# Side-chain edits in a minibinder against small nuclear ribonucleoprotein G

The target is small nuclear ribonucleoprotein G, with the sequence: MSKAHPPKLKKFMDRKLSLKLNGGRHVQGILWMFNPFMNLVIDECVEMATSRQQNNIGMVVIQGNSLIMLETLEQV

The starting design is a 72-residue minibinder: SPEEELREALRVVNRLAPLLSDEVVSKARRLINLQLSGEGIVPGAKSEEDAAASVSDLVLQKLRVEIAARQQ

In silico complex, binder last:
Amino acid sequence: MSKAHPPKLKKFMDRKLSLKLNGGRHVQGILWMFNPFMNLVIDECVEMATSRQQNNIGMVVIQGNSLIMLETLEQV
Amino acid sequence: SPEEELREALRVVNRLAPLLSDEVVSKARRLINLQLSGEGIVPGAKSEEDAAASVSDLVLQKLRVEIAARQQ
Repeated sequence: MSKAHPPKLKKFMDRKLSLKLNGGRHVQGILWMFNPFMNLVIDECVEMATSRQQNNIGMVVIQGNSLIMLETLEQV
Repeated sequence: SPEEELREALRVVNRLAPLLSDEVVSKARRLINLQLSGEGIVPGAKSEEDAAASVSDLVLQKLRVEIAARQQ
């Protein structure tokens, strides 16, 4: 029951997502797996420090409590 | 303990590797090893105990889904 209102994470599997996290942090990456508590595994994760400063993080786990907003970056 | 759960998940990955794609095995191993080392956590997800338990659960669920898909 996420406040970010992701309609259904299953259809976002293997798609590139943009995630806004607590503390004003933004990351992008590919959804590899999730569980019913909205814990996400993001592969090829890049932190968007600024529009010109991107930090490659790799694979990370994001807990659902830390997720504010989730959207797909891929067109239809 | 969190470390014991992660190491058990890794043993399961290694035992089931012949039934899985190389991509799934490689990513599962990488994720577990990152959690064991304490690296790769995005700052908004910094609870190490919760992250370790979540990683073990996420990996095992991924393996279960992949193997079930191949059982057909």

The site lies mainly on the target's strands, where Trp32, Met33, Val41, Met59 and Val61 offer a hydrophobic surface alongside polar Asn35, Asn39, Asp43 and Gln63. The binder meets it with its second and third helices and the loop between them.

All structures and binding changes are computed rather than measured, reflecting how a predictive model judges each interface. Each mutant carries one edit to the binder and is compared with the reference, the best design so far.

1. Lys27 to Arg, in the second helix, is predicted to weaken binding. The lysine lies against target Trp32 and Met59 and forms a salt bridge with target Asp43. Arginine keeps the charge, but the mutant cannot be placed reliably, so its contacts offer no explanation.

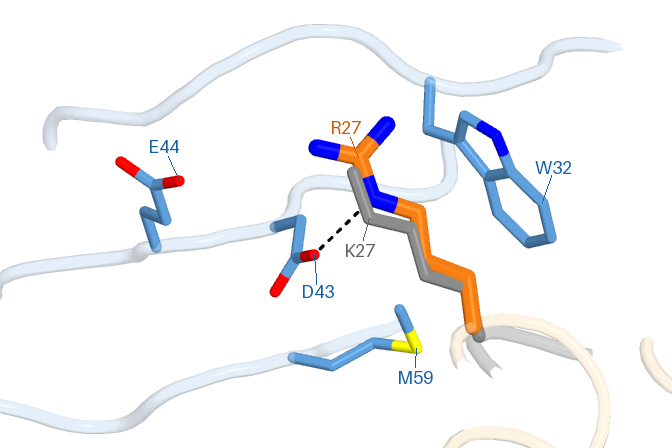
Lys27 to Arg near target Trp32, Asp43, Glu44 and Met59, with the old side chain gray, the new one orange and target residues blue. The close-ups each come from a single predicted structure, whose polar contacts are dashed; some don't hold up in repeat predictions, and the text doesn't count them.

2. Ala28 to Leu, in the second helix, leaves predicted binding about the same. Alanine only grazes target Trp32, whereas leucine rests against it. The added hydrophobic contact brings no evident benefit, and alanine stays.

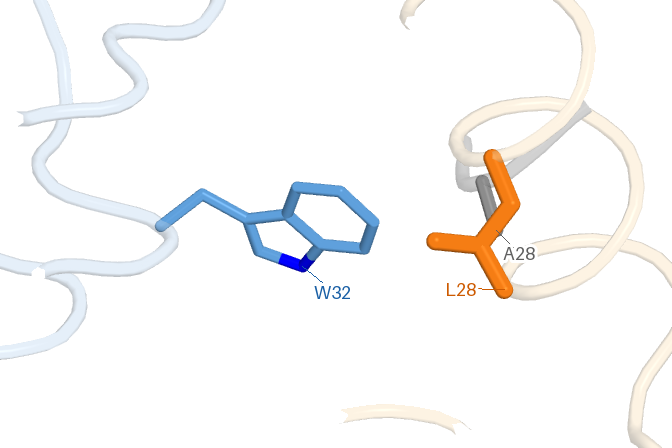
Ala28 to Leu beside target Trp32.

3. Ser54 to Thr, in the third helix, makes predicted binding much stronger. Serine scarcely reaches target Asn39 and Gln63, while threonine sits against Asn39. Its extra methyl group probably fills a small gap while preserving a hydroxyl suited to these polar neighbours. This mutant becomes the reference.

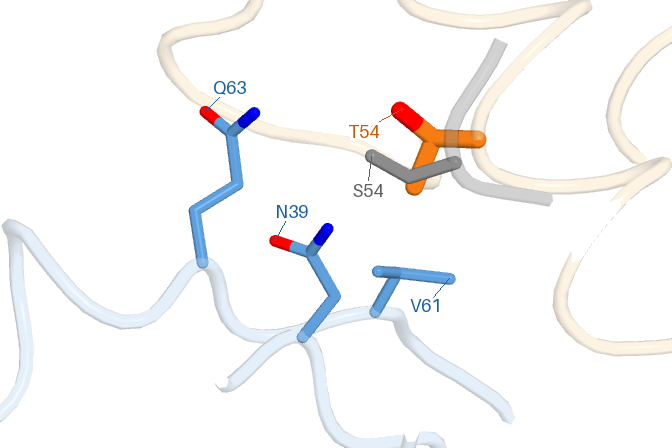
Ser54 to Thr with target Asn39, Val61 and Gln63.

4. With Leu34 to Arg, in the second helix, predicted affinity is essentially unchanged. Leucine makes only marginal contact with target Met59 in the reference. Arginine donates a hydrogen bond to that residue's backbone, and binder Asp50 gains one to target Gln63. These bonds may merely repay the cost of displacing water, and the edit is not kept.

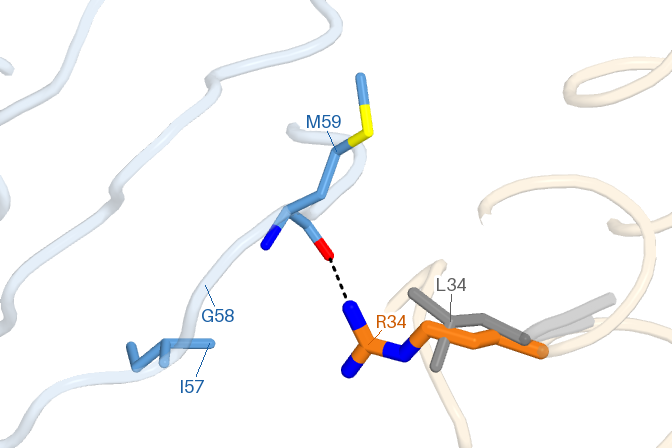
Leu34 to Arg with target Ile57, Gly58 and Met59.

5. Lys27 to His lowers predicted affinity. Histidine still meets target Trp32 and Met59, but a hydrogen bond replaces the salt bridge to target Asp43. A shorter, mostly neutral side chain plausibly suits the acid less well, and a new hydrogen bond from binder Asp50 to target Gln63 does not compensate.

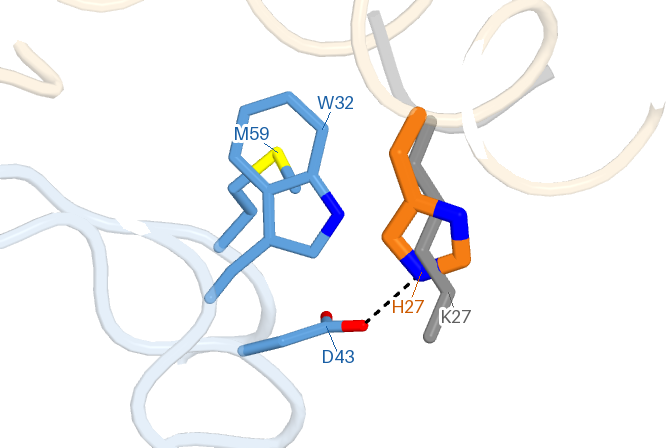
Lys27 to His with target Trp32, Asp43 and Met59.

6. Lys27 to Trp is predicted to weaken binding greatly. A bulky, neutral ring cannot reproduce lysine's salt bridge to target Asp43 and may crowd the site. This remains an inference, since the mutant has no dependable modelled arrangement.

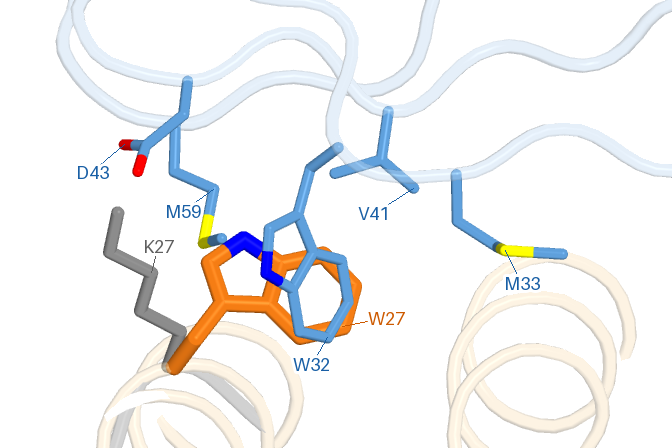
Lys27 to Trp, laid onto the earlier design's pose, with target Trp32, Met33, Val41, Asp43 and Met59.

7. For Val42 to Leu, in the loop, predicted binding is weaker. Both side chains touch target Val61 and Gln63, but neighbouring binder Pro43 loses contact with target Val60. The longer side chain may displace the loop without gaining a new partner.

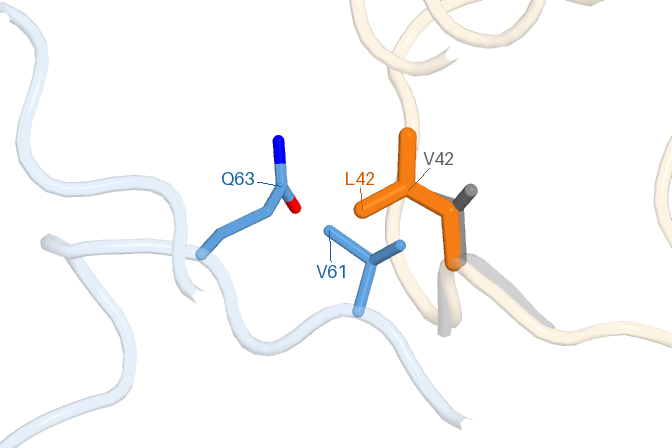
Val42 to Leu with target Val61 and Gln63.

8. Leu31 to Phe, in the second helix, gives lower predicted affinity. The ring keeps leucine's contacts with target Val41 and Met59 and adds Trp32 and Val61. However, binder Ile41 loses its backbone hydrogen bond to target Val61, and binder Val42 leaves target Val61 and Gln63, which binder Pro43 now touches. The extra bulk seems to disturb the loop's fit.

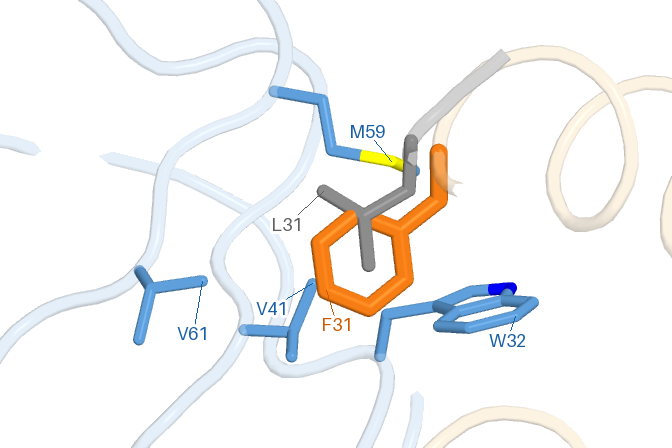
Leu31 to Phe with target Trp32, Val41, Met59 and Val61.

9. Leu34 to Tyr is predicted to weaken binding. Tyrosine, like leucine, only brushes target Met59, and binder Asp50 gains a hydrogen bond to target Gln63. These contacts do not explain the decline.

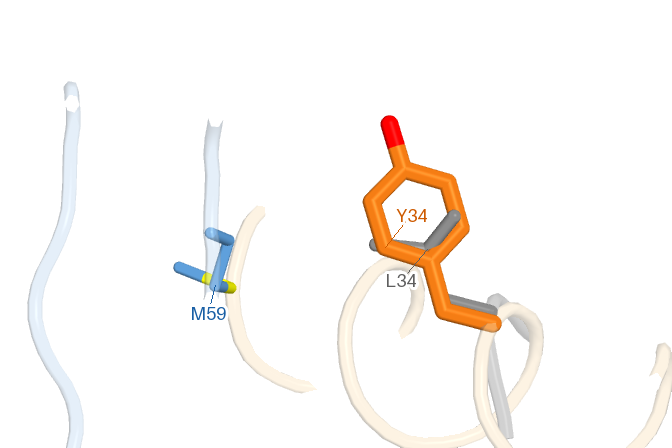
Leu34 to Tyr beside target Met59.

10. After Lys62 to Leu, in the third helix, predicted binding is much weaker. Lysine lies along target Trp32 and Met33 and hydrogen-bonds to the Trp32 backbone, whereas leucine retains only Met33. Binder Asp57 also loses its hydrogen bond to target Asn35, although binder Thr54 gains one to target Gln63. The position appears to need lysine's reach and polar tip.

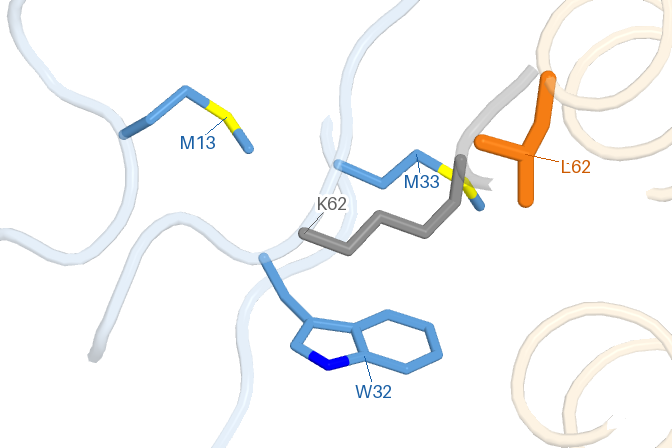
Lys62 to Leu with target Met13, Trp32 and Met33.

11. Leu58 to Phe, in the third helix, sharply lowers predicted affinity. Leucine nestles among target Phe34, Asn35, Asn39, Val41 and Val61. Phenylalanine additionally reaches target Met33 and Leu40, but binder Thr54 parts from target Asn39 and binder Asp57 loses its bond to target Asn35. The ring may wedge the helix away from these partners.

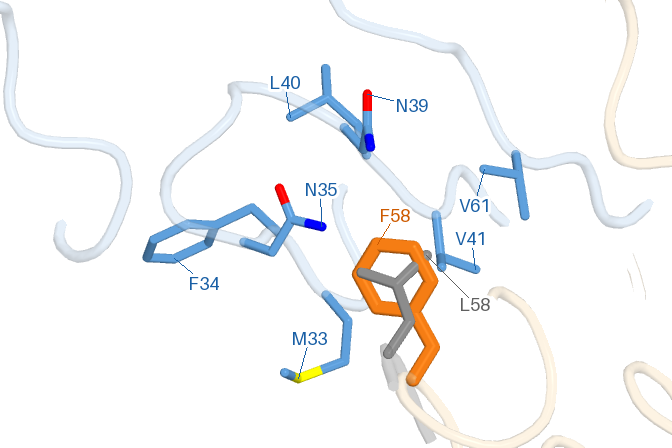
Leu58 to Phe with target Met33, Phe34, Asn35, Asn39, Leu40, Val41 and Val61.

12. Leu58 to Tyr makes predicted binding far weaker. No trustworthy placement emerges, so the new contacts are unknown. As with phenylalanine, an aromatic ring is probably too large for the hollow that leucine fills.

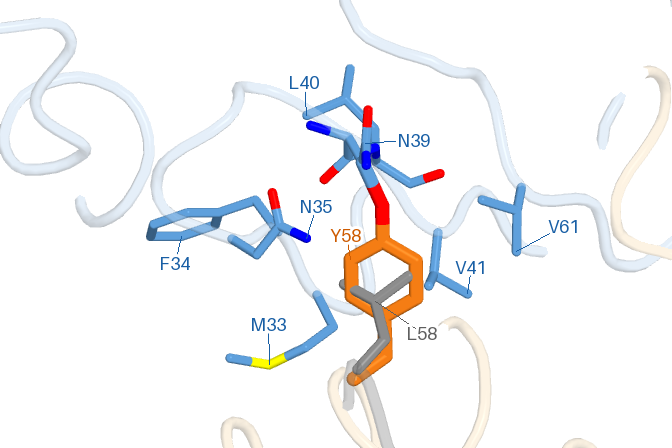
Leu58 to Tyr with target Met33, Phe34, Asn35, Asn39, Leu40, Val41 and Val61.

13. Lys27 to Arg, now in the reference carrying Thr54, lowers predicted affinity. Arginine retains target Trp32, Met59 and the Asp43 salt bridge and also pairs with target Glu44, while binder Leu34 settles against target Met59. The contacts leave the loss unexplained, but positive charge alone is evidently insufficient here.

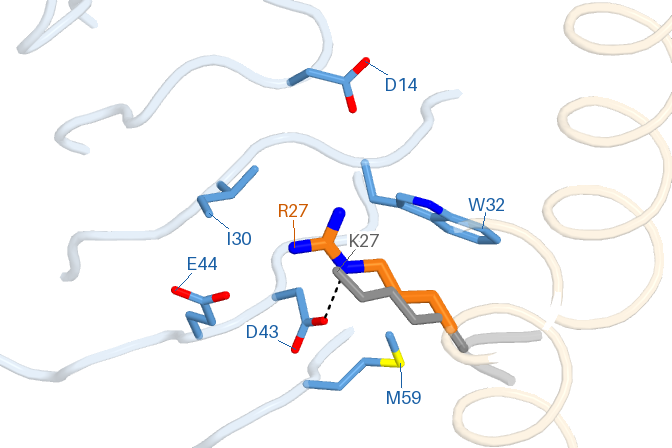
Lys27 to Arg with target Asp14, Ile30, Trp32, Asp43, Glu44 and Met59.

14. Ala28 to Trp is predicted to weaken binding severely. Where alanine hardly meets target Trp32, tryptophan covers it and Met33, and hydrogen bonds appear elsewhere to target Gln63 and Ser66. Yet binder Lys27, Val42 and Pro43 lose their packing against target Asp43, Gln63 and Val60, respectively. Since leucine is tolerated, the much larger ring probably shifts the binder across the site.

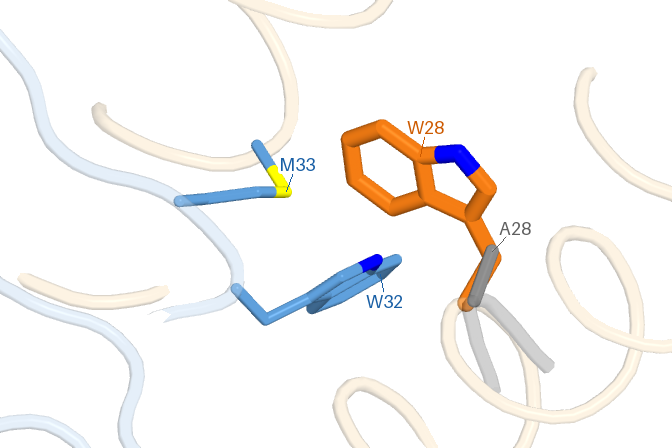
Ala28 to Trp with target Trp32 and Met33.

15. With Leu58 to Thr, predicted affinity is much lower. Threonine touches target Met33 and hydrogen-bonds to target Asn35, but gives up leucine's packing, including that against target Phe34, Val41 and Val61. Binder Asp57 loses its bond to Asn35, and contacts shift in the second helix and loop. A small polar residue seems to underfill this hollow.

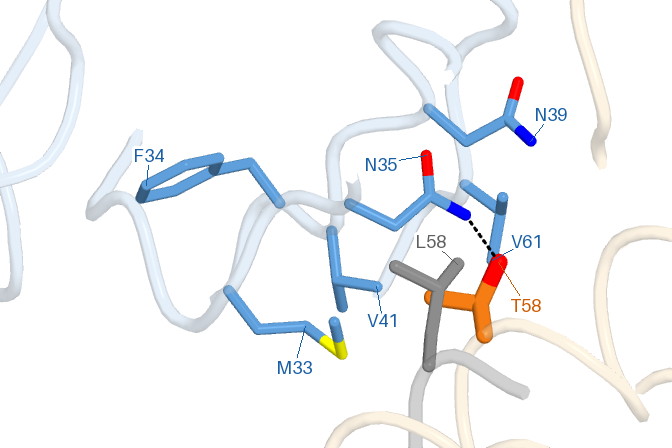
Leu58 to Thr with target Met33, Phe34, Asn35, Asn39, Val41 and Val61.

16. Gln61 to Lys, in the third helix, has no appreciable effect on predicted binding. Either side chain rests on target Met33 and Asn35, although binder Lys27 loses touch with target Met59 in the mutant. The added charge finds no evident partner, and glutamine stays.

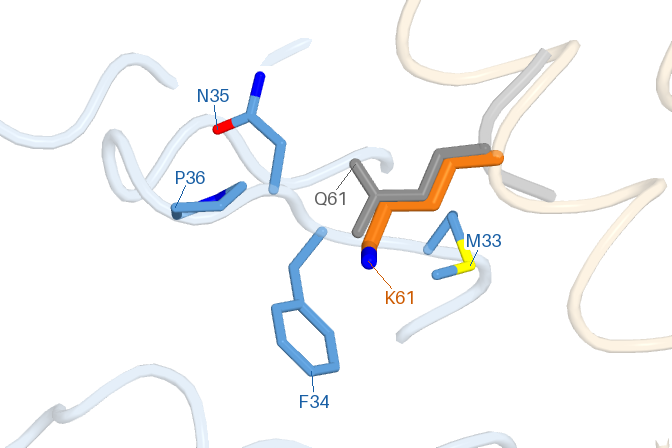
Gln61 to Lys with target Met33, Phe34, Asn35 and Pro36.

17. Pro43 to Ile, in the loop, is predicted to strengthen binding. Proline contacts target Val60, whereas isoleucine lies against target Leu21 and Ile62 and makes backbone hydrogen bonds with target Val61 and Gln63. Binder Gly44 and Asp50 gain hydrogen bonds to target Asn65 and Gln63, respectively, and binder Leu31 reaches target Val61. Isoleucine has the backbone NH that proline lacks, which likely helps the loop pair with the target's strand. This mutant becomes the reference.

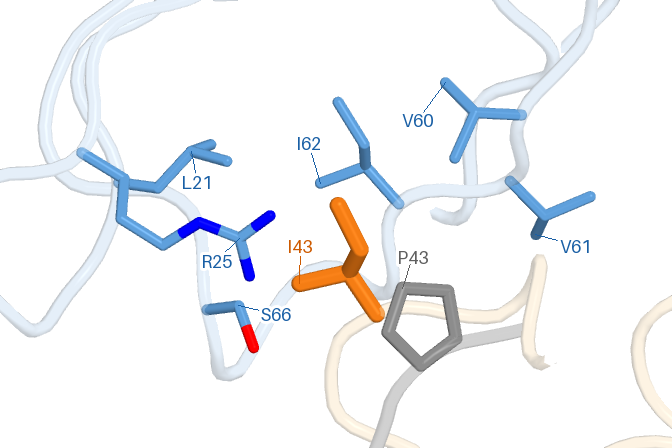
Pro43 to Ile with target Leu21, Arg25, Val60, Val61, Ile62 and Ser66.

18. Val55 to Phe, in the third helix, leaves predicted binding much weaker. The ring presses on target Val61, which valine only skims, and binder Ile41 gains contact with target Val60. However, binder Leu31 loses target Val61 and binder Val65 loses target Met33, suggesting that the bulk props the helices away from the surface.

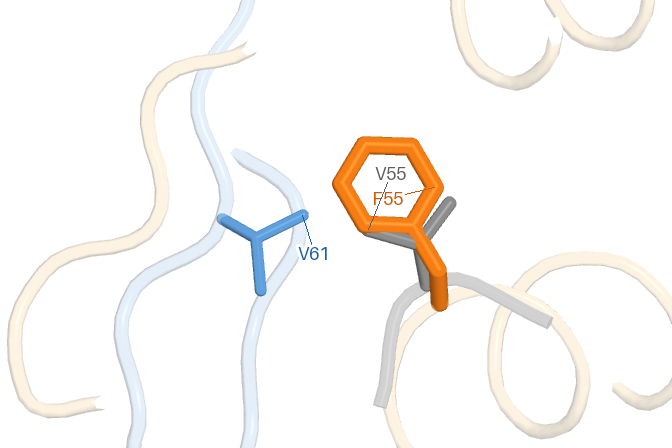
Val55 to Phe beside target Val61.

The best design overall carries Ser54 to Thr and Pro43 to Ile. Its interface is modelled with confidence, and its predicted binding is far stronger than that of the starting design.

Its sequence is: SPEEELREALRVVNRLAPLLSDEVVSKARRLINLQLSGEGIVIGAKSEEDAAATVSDLVLQKLRVEIAARQQ

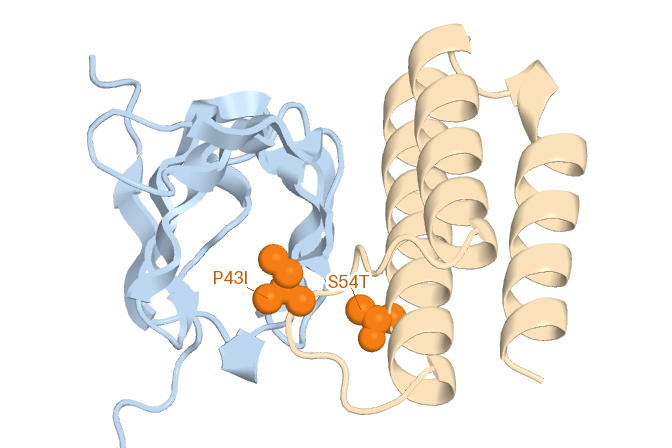
The final complex, with the target pale blue, the binder pale orange and the changed side chains, Ile43 and Thr54, as orange spheres.

Against this target, the predictions favor medium-sized aliphatic side chains at the core, with binder Leu58 and Leu31 covering target Val41 and Val61. They favor lysine at binder positions 27 and 62, where the chains lie along target Trp32 and the tips reach target Asp43 and the Trp32 backbone, respectively. Threonine suits binder position 54, beside target Asn39. In the binder's loop, they favor Val42 followed by a hydrophobic residue with a free backbone NH, as in Ile43, able to pair with the target's backbone at Val61 and Gln63.

The predictions argue against aromatic replacements at binder positions 27, 28, 31, 34, 55 and 58, a small polar residue at 58, and replacing either lysine, even with arginine at 27. Extra contacts at one position are a poor trade when they unseat the neighbouring packing and hydrogen bonds.